Biochemist: The target is nucleoside diphosphate kinase regulator from Hymenobacter: MKSTPSTSGPIYITKVDYQHLLELVRLERQQTGNRVVEGLERELRRAEMVESYDVLPDVVTMNSRVRLRNAANNSTLEITLVYPRHADIKASKISILAPVATAVLGCRPGDTVVWPMPKGEATYLVEAVLHQPEANGDMVS

The starting minibinder is: MTRRERILEKFREKFLEYQEEHPEEFRENMTTEKFFEKEFEFAEEIGFDADDDPDIYFLAMAANFNLWREFLKEEQ

Co-folded model of the target and the binder:
């Protein structure tokens, strides 16, 4: 089995999201140990922080809805990145702790995410940010 | 119930059955890589081709990742 998902370039996280995500990591580690949070923690360490009012409107922030396009079959997957208490798989609201959500946090259209599969890899293109709270004036995560 | 919903429920059932049978594996020895390997094994057991429909597969993995997380909290 290959390693964890990867993205093609730098990621951007608002300072507000960064603070909330660090607190999430701290609290989750106390309750579940390191393994559930290690992916998110790794992404946070490499992220470039920006102010919420300066974040470009096409950055995938917390509570953003994003469209991903599968490179092999051209199908699309739409997900909303949420904090764990708001996870709802039937509405495609995916906890940020889940590897698929962690992999797209901070990305922009044009970035790719490579996801390990048992018989190879799946590559998704970040195609569009369909909703970004900050672009609609919602600066609270 | 839609095909997506049925498949997601089958993954959930396999995960909970396996976790109940192997609690120490999830508590002590599970890694993200092993978690992915088990999800692939569940796909094979239910006859779902993960490579043909990876979107459903990733949603199933996200849902079961949250179940693993909840399991770890219950044992603290």
């Amino acid at each position: 089995m290959k390693s964890t998902p990867s993205t093609s370039g730098p990621i951007y996280i608002t300072k507000v999201d960064y603070q909330h995500l660090l607190e999430l990591v701290r609290l989750e580690r106390q309750q579940t140990g390191n393994r559930v949070v290690e992916g998110l923690e790794r992404e946070l360490r490499r992220a470039e922080m920006v102010e919420s009012y300066d974040v470009l409107p096409d950055v995938v922030t917390m509570n953003s809805r994003v469209r991903l396009r599968n490179a092999a079959n051209n199908s699309t997957l739409e997900i909303t990145l949420v904090y764990p208490r708001h996870a709802d798989i039937k509405a495609s609201k995916i906890s940020i702790l889940a590897p698929v959500a962690t992999a797209v946090l901070g990305c922009r259209p044009g970035d790719t995410v490579v996801w390990p599969m048992p018989k190879g890899e799946a590559t998704y293109l970040v195609e569009a940010v369909l909703h970004q709270p900050e672009a609609n004036g919602d600066m609270v995560s | 119930m839609t095909r997506r919903e049925r498949i997601l429920e089958k993954f959930r059932e396999k995960f909970l059955e396996y976790q109940e049978e192997h609690p120490e594996e999830f508590r002590e020895n599970m890694t993200t890589e092993k978690f992915f390997e088990k999800e692939f094994e569940f796909a094979e057991e239910i006859g779902f081709d993960a490579d043909d429909d990876p979107d459903i597969y990733f949603l199933a993995m996200a849902a079961n990742f949250n179940l693993w997380r909840e399991f770890l909290k219950e044992e603290q």

All the structures and binding effects we discuss are computed predictions, not measurements.

I only have budget for variants that improve binding. Does A62V with F65A qualify?

Structural biologist: It doesn't; predicted binding falls sharply. In the binder's fourth helix, Ala62 rests against target Ile94, and Phe65 covers target Val36, Leu97, Ala98 and Pro99. The variant cannot be placed reliably on the target, so its contacts are unknown. Removing the ring may uncover that hydrophobic patch, and valine may crowd a tight spot. The starting design remains our template, the best so far.

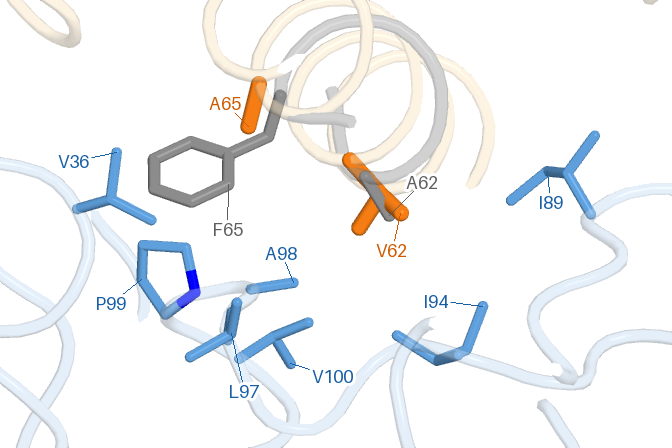
A62V and F65A, with old side chains gray, new ones orange and target residues blue, including Val36, Ile94, Leu97 and Pro99. The close-ups each come from a single predicted structure, whose polar contacts are dashed; the text follows the consensus of the predictions, so the two can differ.

Biochemist: Would N66Q with R69Y be preferred over the template?

Structural biologist: Yes, it is predicted to bind better. Binder Asn66 has no stable contact, whereas the longer Gln66 hydrogen-bonds to the target's Pro84 backbone and meets its Ala87. Binder Tyr69 trades arginine's salt bridge with target Glu28 for a hydrogen bond, leaving target Val36 but staying against Pro84 and Leu97. A ring with a polar tip plausibly suits that mixed surface, though either change could be responsible. Both enter the template.

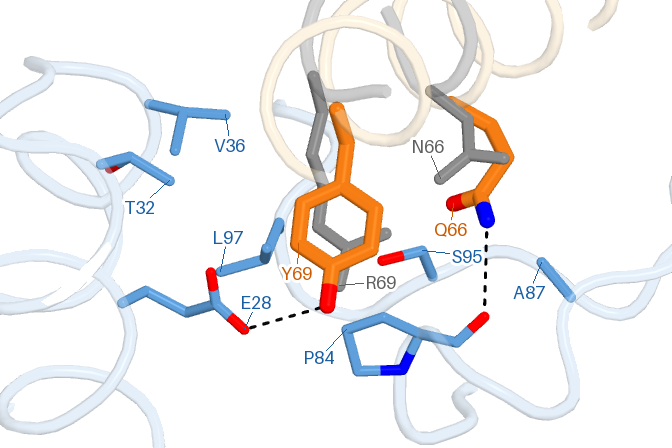
R69Y and N66Q beside target Glu28, Pro84, Ala87 and Leu97.

Biochemist: Does F40M with L59E enhance binding?

Structural biologist: No, it reduces predicted binding. In the binder's third helix, Met40 keeps phenylalanine's contacts with target Pro116, Met117 and Pro118. Binder Leu59 lies against target Leu77 and Ile89, but Glu59 only grazes Ile89. Putting a charge against those nonpolar side chains seems the likelier cost.

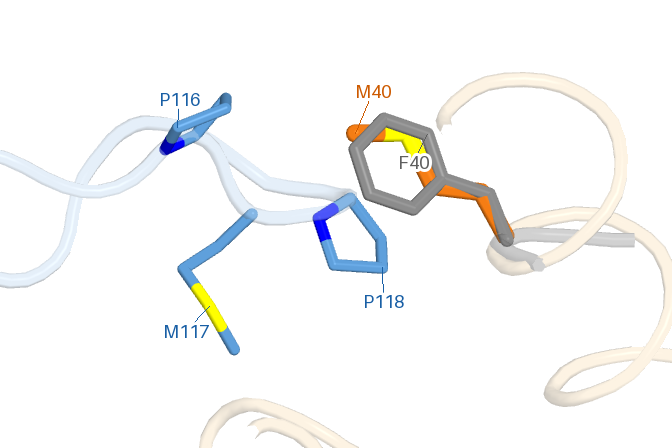
F40M beside target Pro116, Met117 and Pro118.

Biochemist: How would you tag A63M with L72F: better, worse or tie?

Structural biologist: Worse, by prediction. Binder Met63 meets target Ile89, just as alanine does. Binder Leu72 touches target Thr32 and Val36, while Phe72 keeps only Thr32. Both changes add bulk to the fourth helix without finding new partners, which may disturb how it sits.

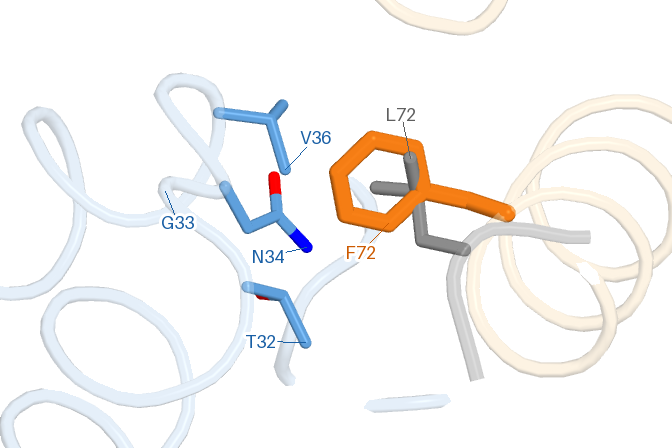
L72F beside target Thr32, Asn34 and Val36.

Biochemist: Does A50I with L72D disrupt association with the target?

Structural biologist: Yes, modelled association weakens. In a binder loop, Ile50 touches target Met117, whereas alanine touches Pro118. Binder Asp72 keeps target Thr32 and gains a hydrogen bond to Asn34, but loses Val36. That bond may not repay the cost of partly burying a charge where leucine offers a nonpolar surface.

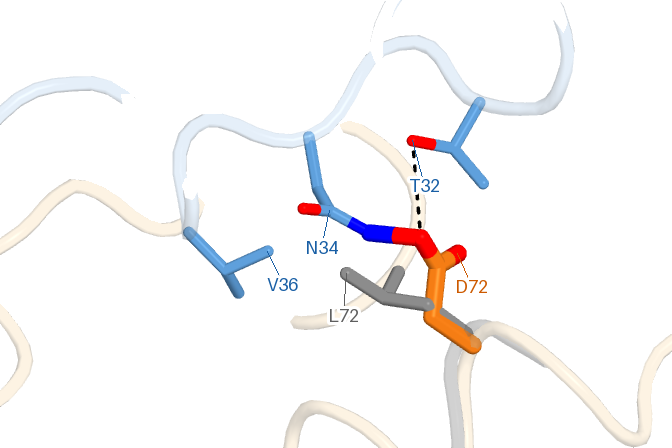
L72D near target Thr32, Asn34 and Val36.

Biochemist: Do M61V and A62I make this a better binder?

Structural biologist: No, a worse one in the predictions. Binder Val61 retains methionine's contact with target Trp115, and Ile62 reaches target Val100 as well as Ile94. However, binder Leu59 loses target Ile89, and binder Gln66 loses target Pro84 and Ala87. I suspect a branched side chain at 62 props the helix away, which would also fit the A62V variant.

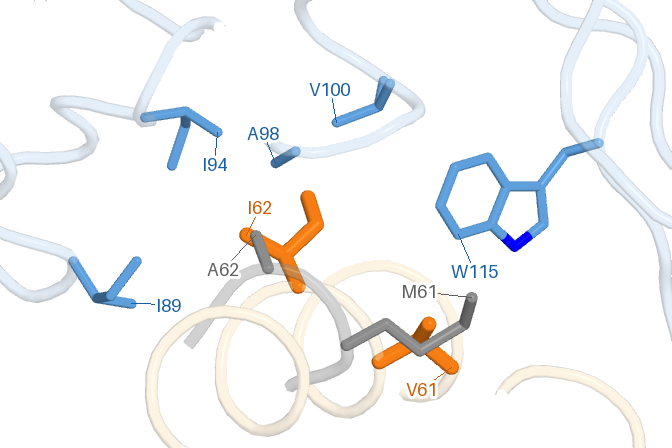
A62I and M61V beside target Ile89, Ile94, Val100 and Trp115.

Biochemist: Does E33K with Y57V earn a place in my budget?

Structural biologist: It doesn't; predicted binding is about flat. Binder Glu33 touches target Ser3, while Lys33 has no lasting partner. Binder Val57 still reaches target Met117, as tyrosine does. This suggests that neither the Ser3 contact nor the ring at 57 is essential. The template stays unchanged.

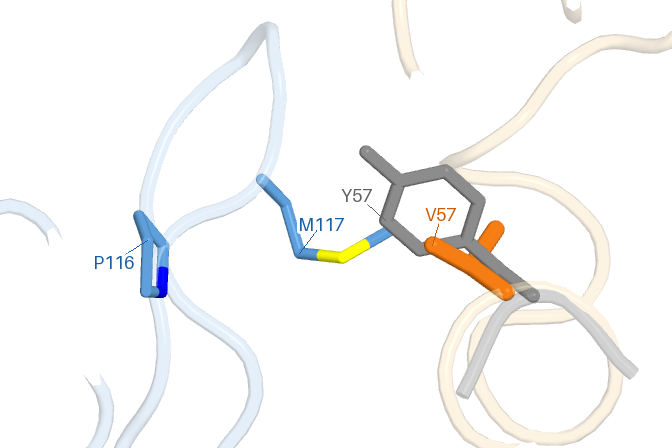
Y57V beside target Pro116 and Met117.

Biochemist: Would F36S with P54E be preferred for engaging the target?

Structural biologist: No; it and the template are expected to bind about equally. Binder Phe36 touches target Ser3, Pro5, Pro99 and Pro116, and serine gives these up. Binder Pro54 only skims the target, whereas Glu54 hydrogen-bonds to target Asn70 and lies against Met117 and Ala122. A gain may offset a loss, or neither may matter much.

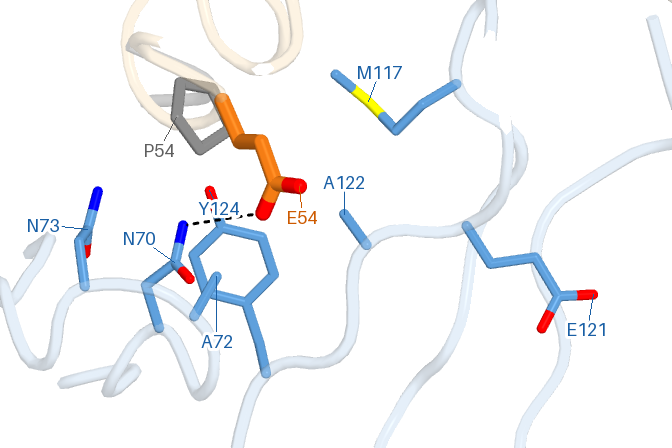
P54E near target Asn70, Met117 and Ala122.

Biochemist: Does D51E with P54V enhance binding?

Structural biologist: No, computed binding is essentially unaltered. In the binder loop, Asp51 rests against target Lys119; Glu51 hydrogen-bonds to that residue's backbone and touches Met117. Binder Val54 makes firmer contact than proline with target Met117 and Tyr124. Meanwhile binder Phe58 exchanges target Trp115 and Met117 for Ile79 and Val100, so the packing seems merely redistributed.

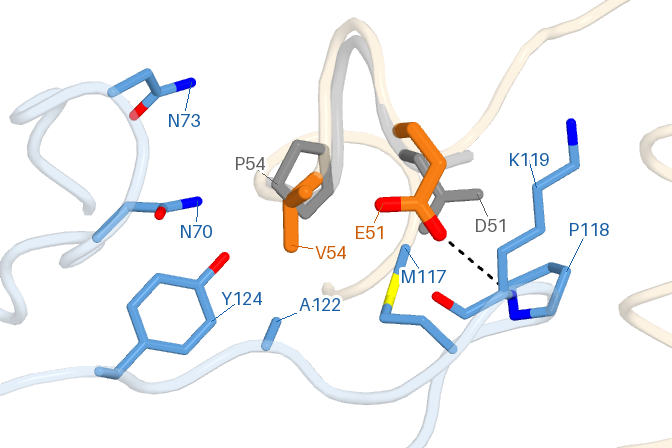
P54V and D51E beside target Met117, Lys119 and Tyr124.

Biochemist: Better, worse or tie for E33Y with D55Y?

Structural biologist: Worse, as modelled. Binder Tyr33 keeps glutamate's contact with target Ser3. Binder Asp55, early in the fourth helix, hydrogen-bonds to target Ser75 and Tyr124. Tyr55 instead bonds to the backbone of target Leu68 and Ser75, and spreads over Ser75, Thr76, Leu77 and Tyr124. The target's hydroxyl groups may be better served by a compact polar partner than by broader contact.

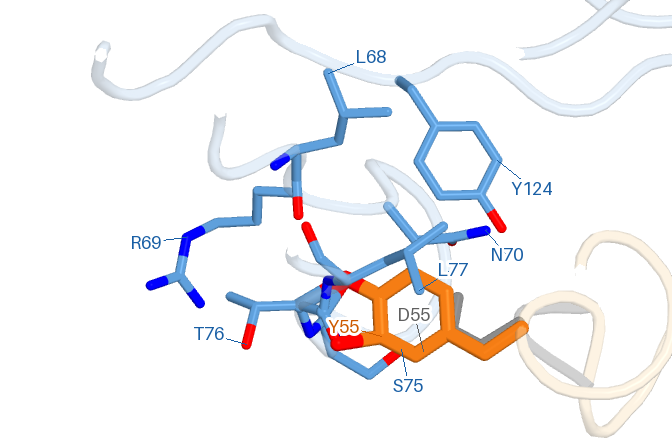
D55Y among target Leu68, Ser75, Thr76, Leu77 and Tyr124.

Biochemist: Does T31Q with F65M disrupt association?

Structural biologist: Yes, association is predicted to suffer. Binder loop position 31 only brushes target Arg35 with either side chain. Binder Met65 keeps target Val36, Ala98 and Pro99 but loses Leu97. Binder Leu59 and Leu72 also lose target Ile89 and Val36, respectively. Flexible methionine probably fills this hydrophobic patch less well than a broad, rigid ring.

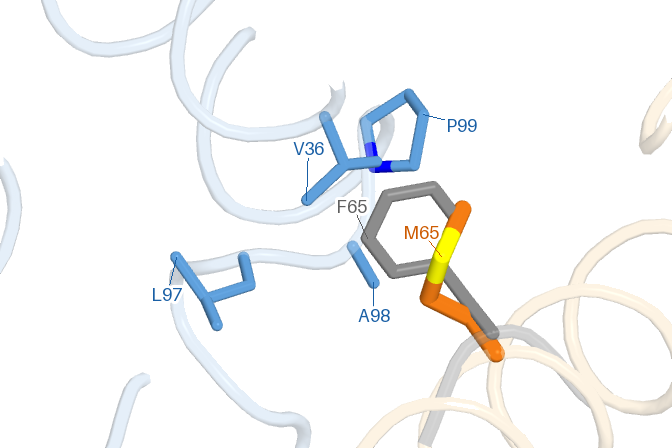
F65M beside target Val36, Leu97, Ala98 and Pro99.

Biochemist: Do M61R and Q66T make a better binder?

Structural biologist: No, its predicted binding is much the same. Binder Arg61 replaces methionine's contact with target Trp115 by a hydrogen bond to the Pro116 backbone. The shorter binder Thr66 loses glutamine's bond to target Pro84 and only grazes Ala87 and Ser95. One backbone bond may compensate for the other, or both positions may be tolerant.

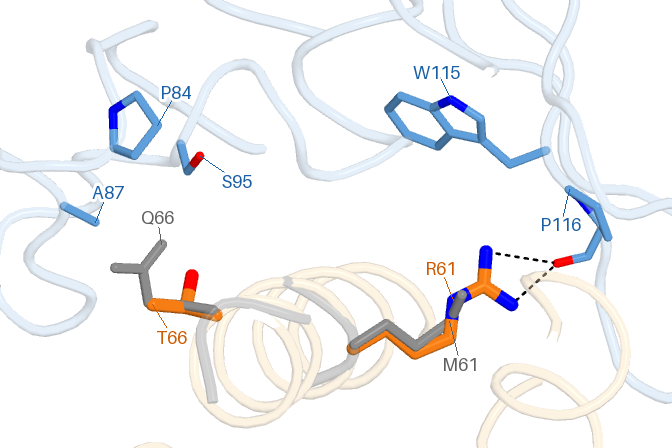
Q66T and M61R near target Pro84, Ala87, Trp115 and Pro116.

Biochemist: On the same budget, does D55N with M61Q qualify?

Structural biologist: It qualifies; predicted binding goes up. Binder Asn55 keeps aspartate's hydrogen bonds to target Ser75 and Tyr124 and its contact with Leu77, and adds a bond to the Thr76 backbone. Unlike aspartate, asparagine can donate hydrogen bonds as well as accept them, which may suit this strand. Binder Gln61 leaves target Trp115 and just skims Val100, while binder Tyr57 gains target Pro118 and binder Phe58 gains target Val100. The contributions cannot be separated, and both changes join the template.

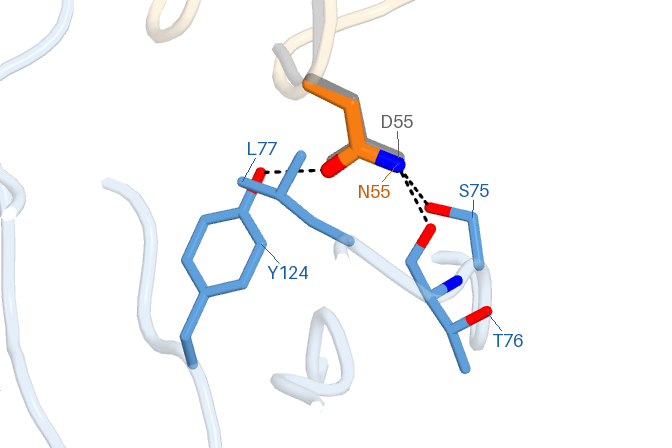
D55N beside target Ser75, Thr76, Leu77 and Tyr124.

Biochemist: Would T32I with F40K be preferred over this template?

Structural biologist: No; neither has a clear predicted advantage. Binder position 32 stays at the fringe, brushing target Arg35 and Glu38. Binder Phe40 touches target Met1, Pro116, Met117 and Pro118, and Lys40 keeps only Pro118. The ring apparently contributes less than its contacts suggest.

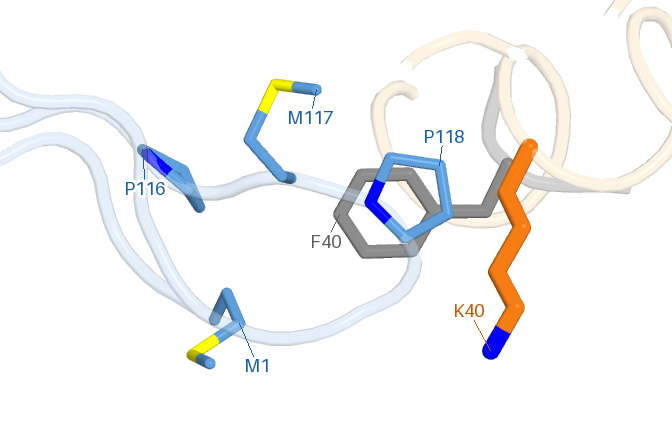
F40K beside target Met1, Pro116, Met117 and Pro118.

Biochemist: Does F42I with F58I enhance binding?

Structural biologist: No, modelled binding hardly moves. Binder position 42 has no persistent target contact either way. Binder Ile58 keeps phenylalanine's contacts with target Val100, Trp115 and Tyr124, and exchanges Met117 and Ala122 for Leu77. Binder Gln61 also gains a hydrogen bond to target Trp115. The site around 58 seems to accept an aliphatic side chain as well as a ring.

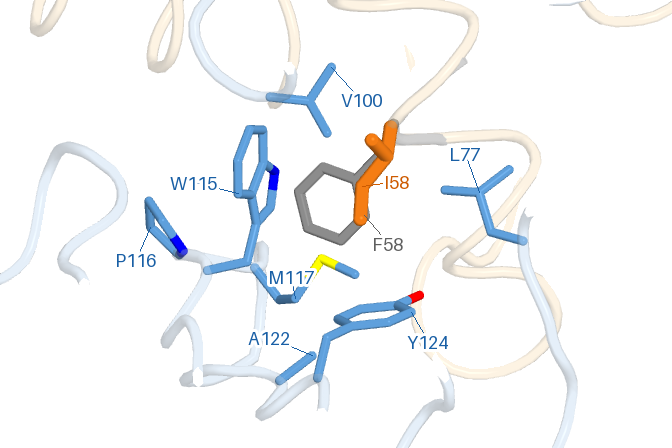
F58I among target Leu77, Val100, Trp115 and Tyr124.

Biochemist: Which tag goes on F36M with F58I: better, worse or tie?

Structural biologist: A predicted tie. Binder Ile58 makes the same exchange of partners. Binder Met36 keeps target Pro99 and Pro116 but loses phenylalanine's contacts with Met1 and Pro5. Together with the F36S variant, this suggests that touching the target's amino-terminal loop adds little.

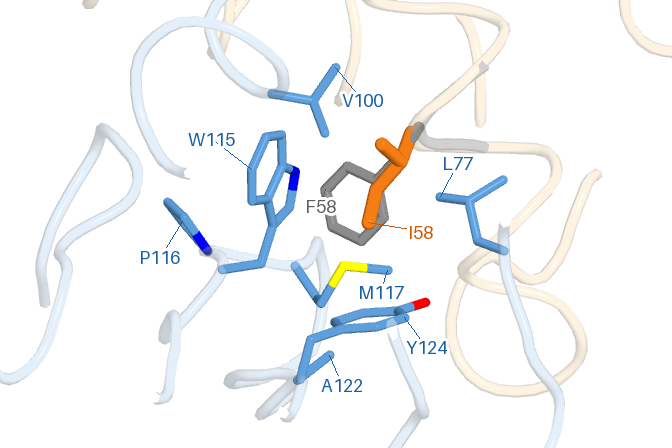
F58I near target Leu77, Trp115, Met117 and Ala122.

Biochemist: Does K10A with F40K disrupt association?

Structural biologist: No, computed association is largely unaffected. Neither lysine nor alanine at position 10, in the binder's first helix, holds a target contact. Binder Lys40 again retains only target Pro118, this time also hydrogen-bonding to its backbone. That supports the idea that the ring at 40 is dispensable.

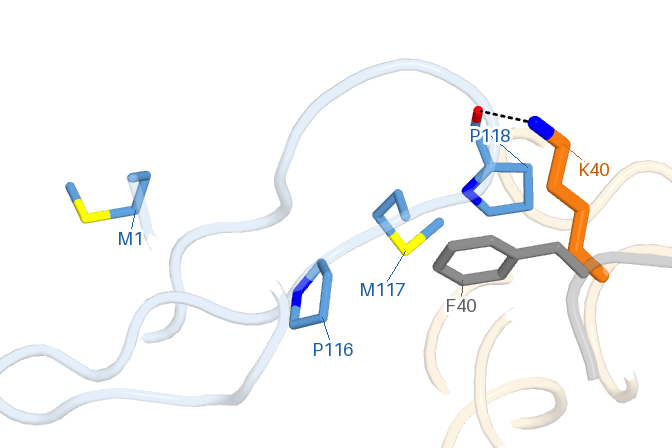
F40K near target Pro116, Met117 and Pro118.

Biochemist: Do F40K and F65A make this a better binder?

Structural biologist: No, it is predicted to be a worse one. Binder Lys40 once more keeps just target Pro118. Binder Ala65 reaches only target Ala98, giving up Val36, Leu97 and Pro99. Since F40K is tolerated in its other pairings, losing the Phe65 ring is the probable cause. The template stands.

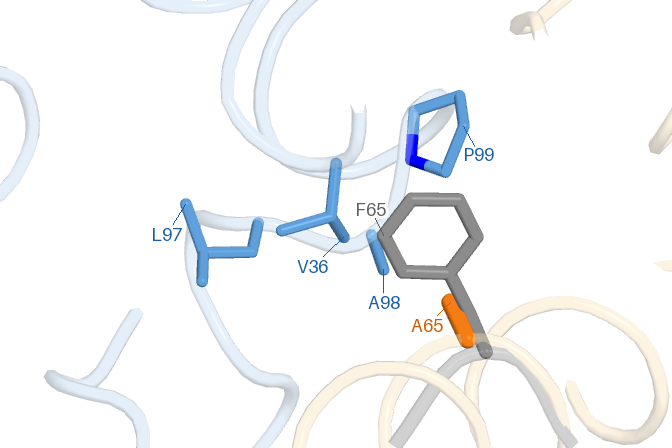
F65A beside target Val36, Leu97, Ala98 and Pro99.

Biochemist: Which design is best overall?

Structural biologist: The one carrying D55N, M61Q, N66Q and R69Y. It is predicted to bind far better than the start, with a confidently modelled interface.

Its sequence is: MTRRERILEKFREKFLEYQEEHPEEFRENMTTEKFFEKEFEFAEEIGFDADDDPNIYFLAQAANFQLWYEFLKEEQ

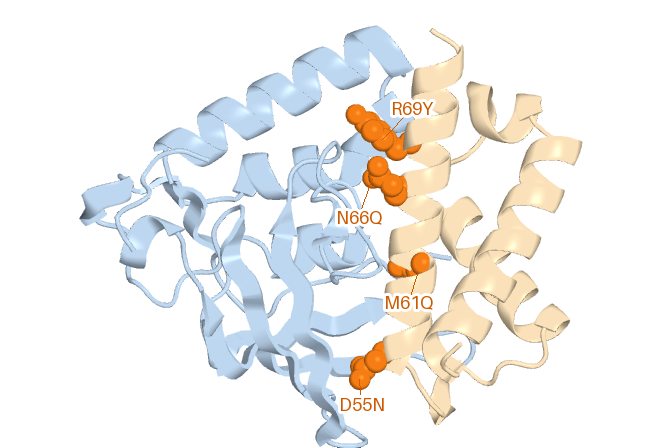
The whole final complex, with the target pale blue, the binder pale orange and side chains that differ from the start as orange spheres.

Biochemist: What does this target want from a binder?

Structural biologist: The predictions favor an interface carried by the binder's fourth helix, although paired changes make each position's role an inference. They favor a ring at 65 over target Val36, Leu97, Ala98 and Pro99, and small alanines at 62 and 63 against target Ile94 and Ile89. Leucine suits binder positions 59 and 72, and either phenylalanine or isoleucine serves at 58.

Around that core, they favor binder Asn55 for target Ser75, Thr76 and Tyr124, and binder Tyr69 for target Glu28, with glutamines at binder positions 61 and 66 as less certain preferences. Binder Trp68, Lys73 and Gln76 engage the target helix running from Glu28 to Val36, but no variant probes them. Binder positions 36, 40, 54 and 57 appear more forgiving.

The predictions argue against replacing the binder's ring at 65, adding bulk at 55, 62, 63 or 72, or putting an acidic side chain at 59 or 72.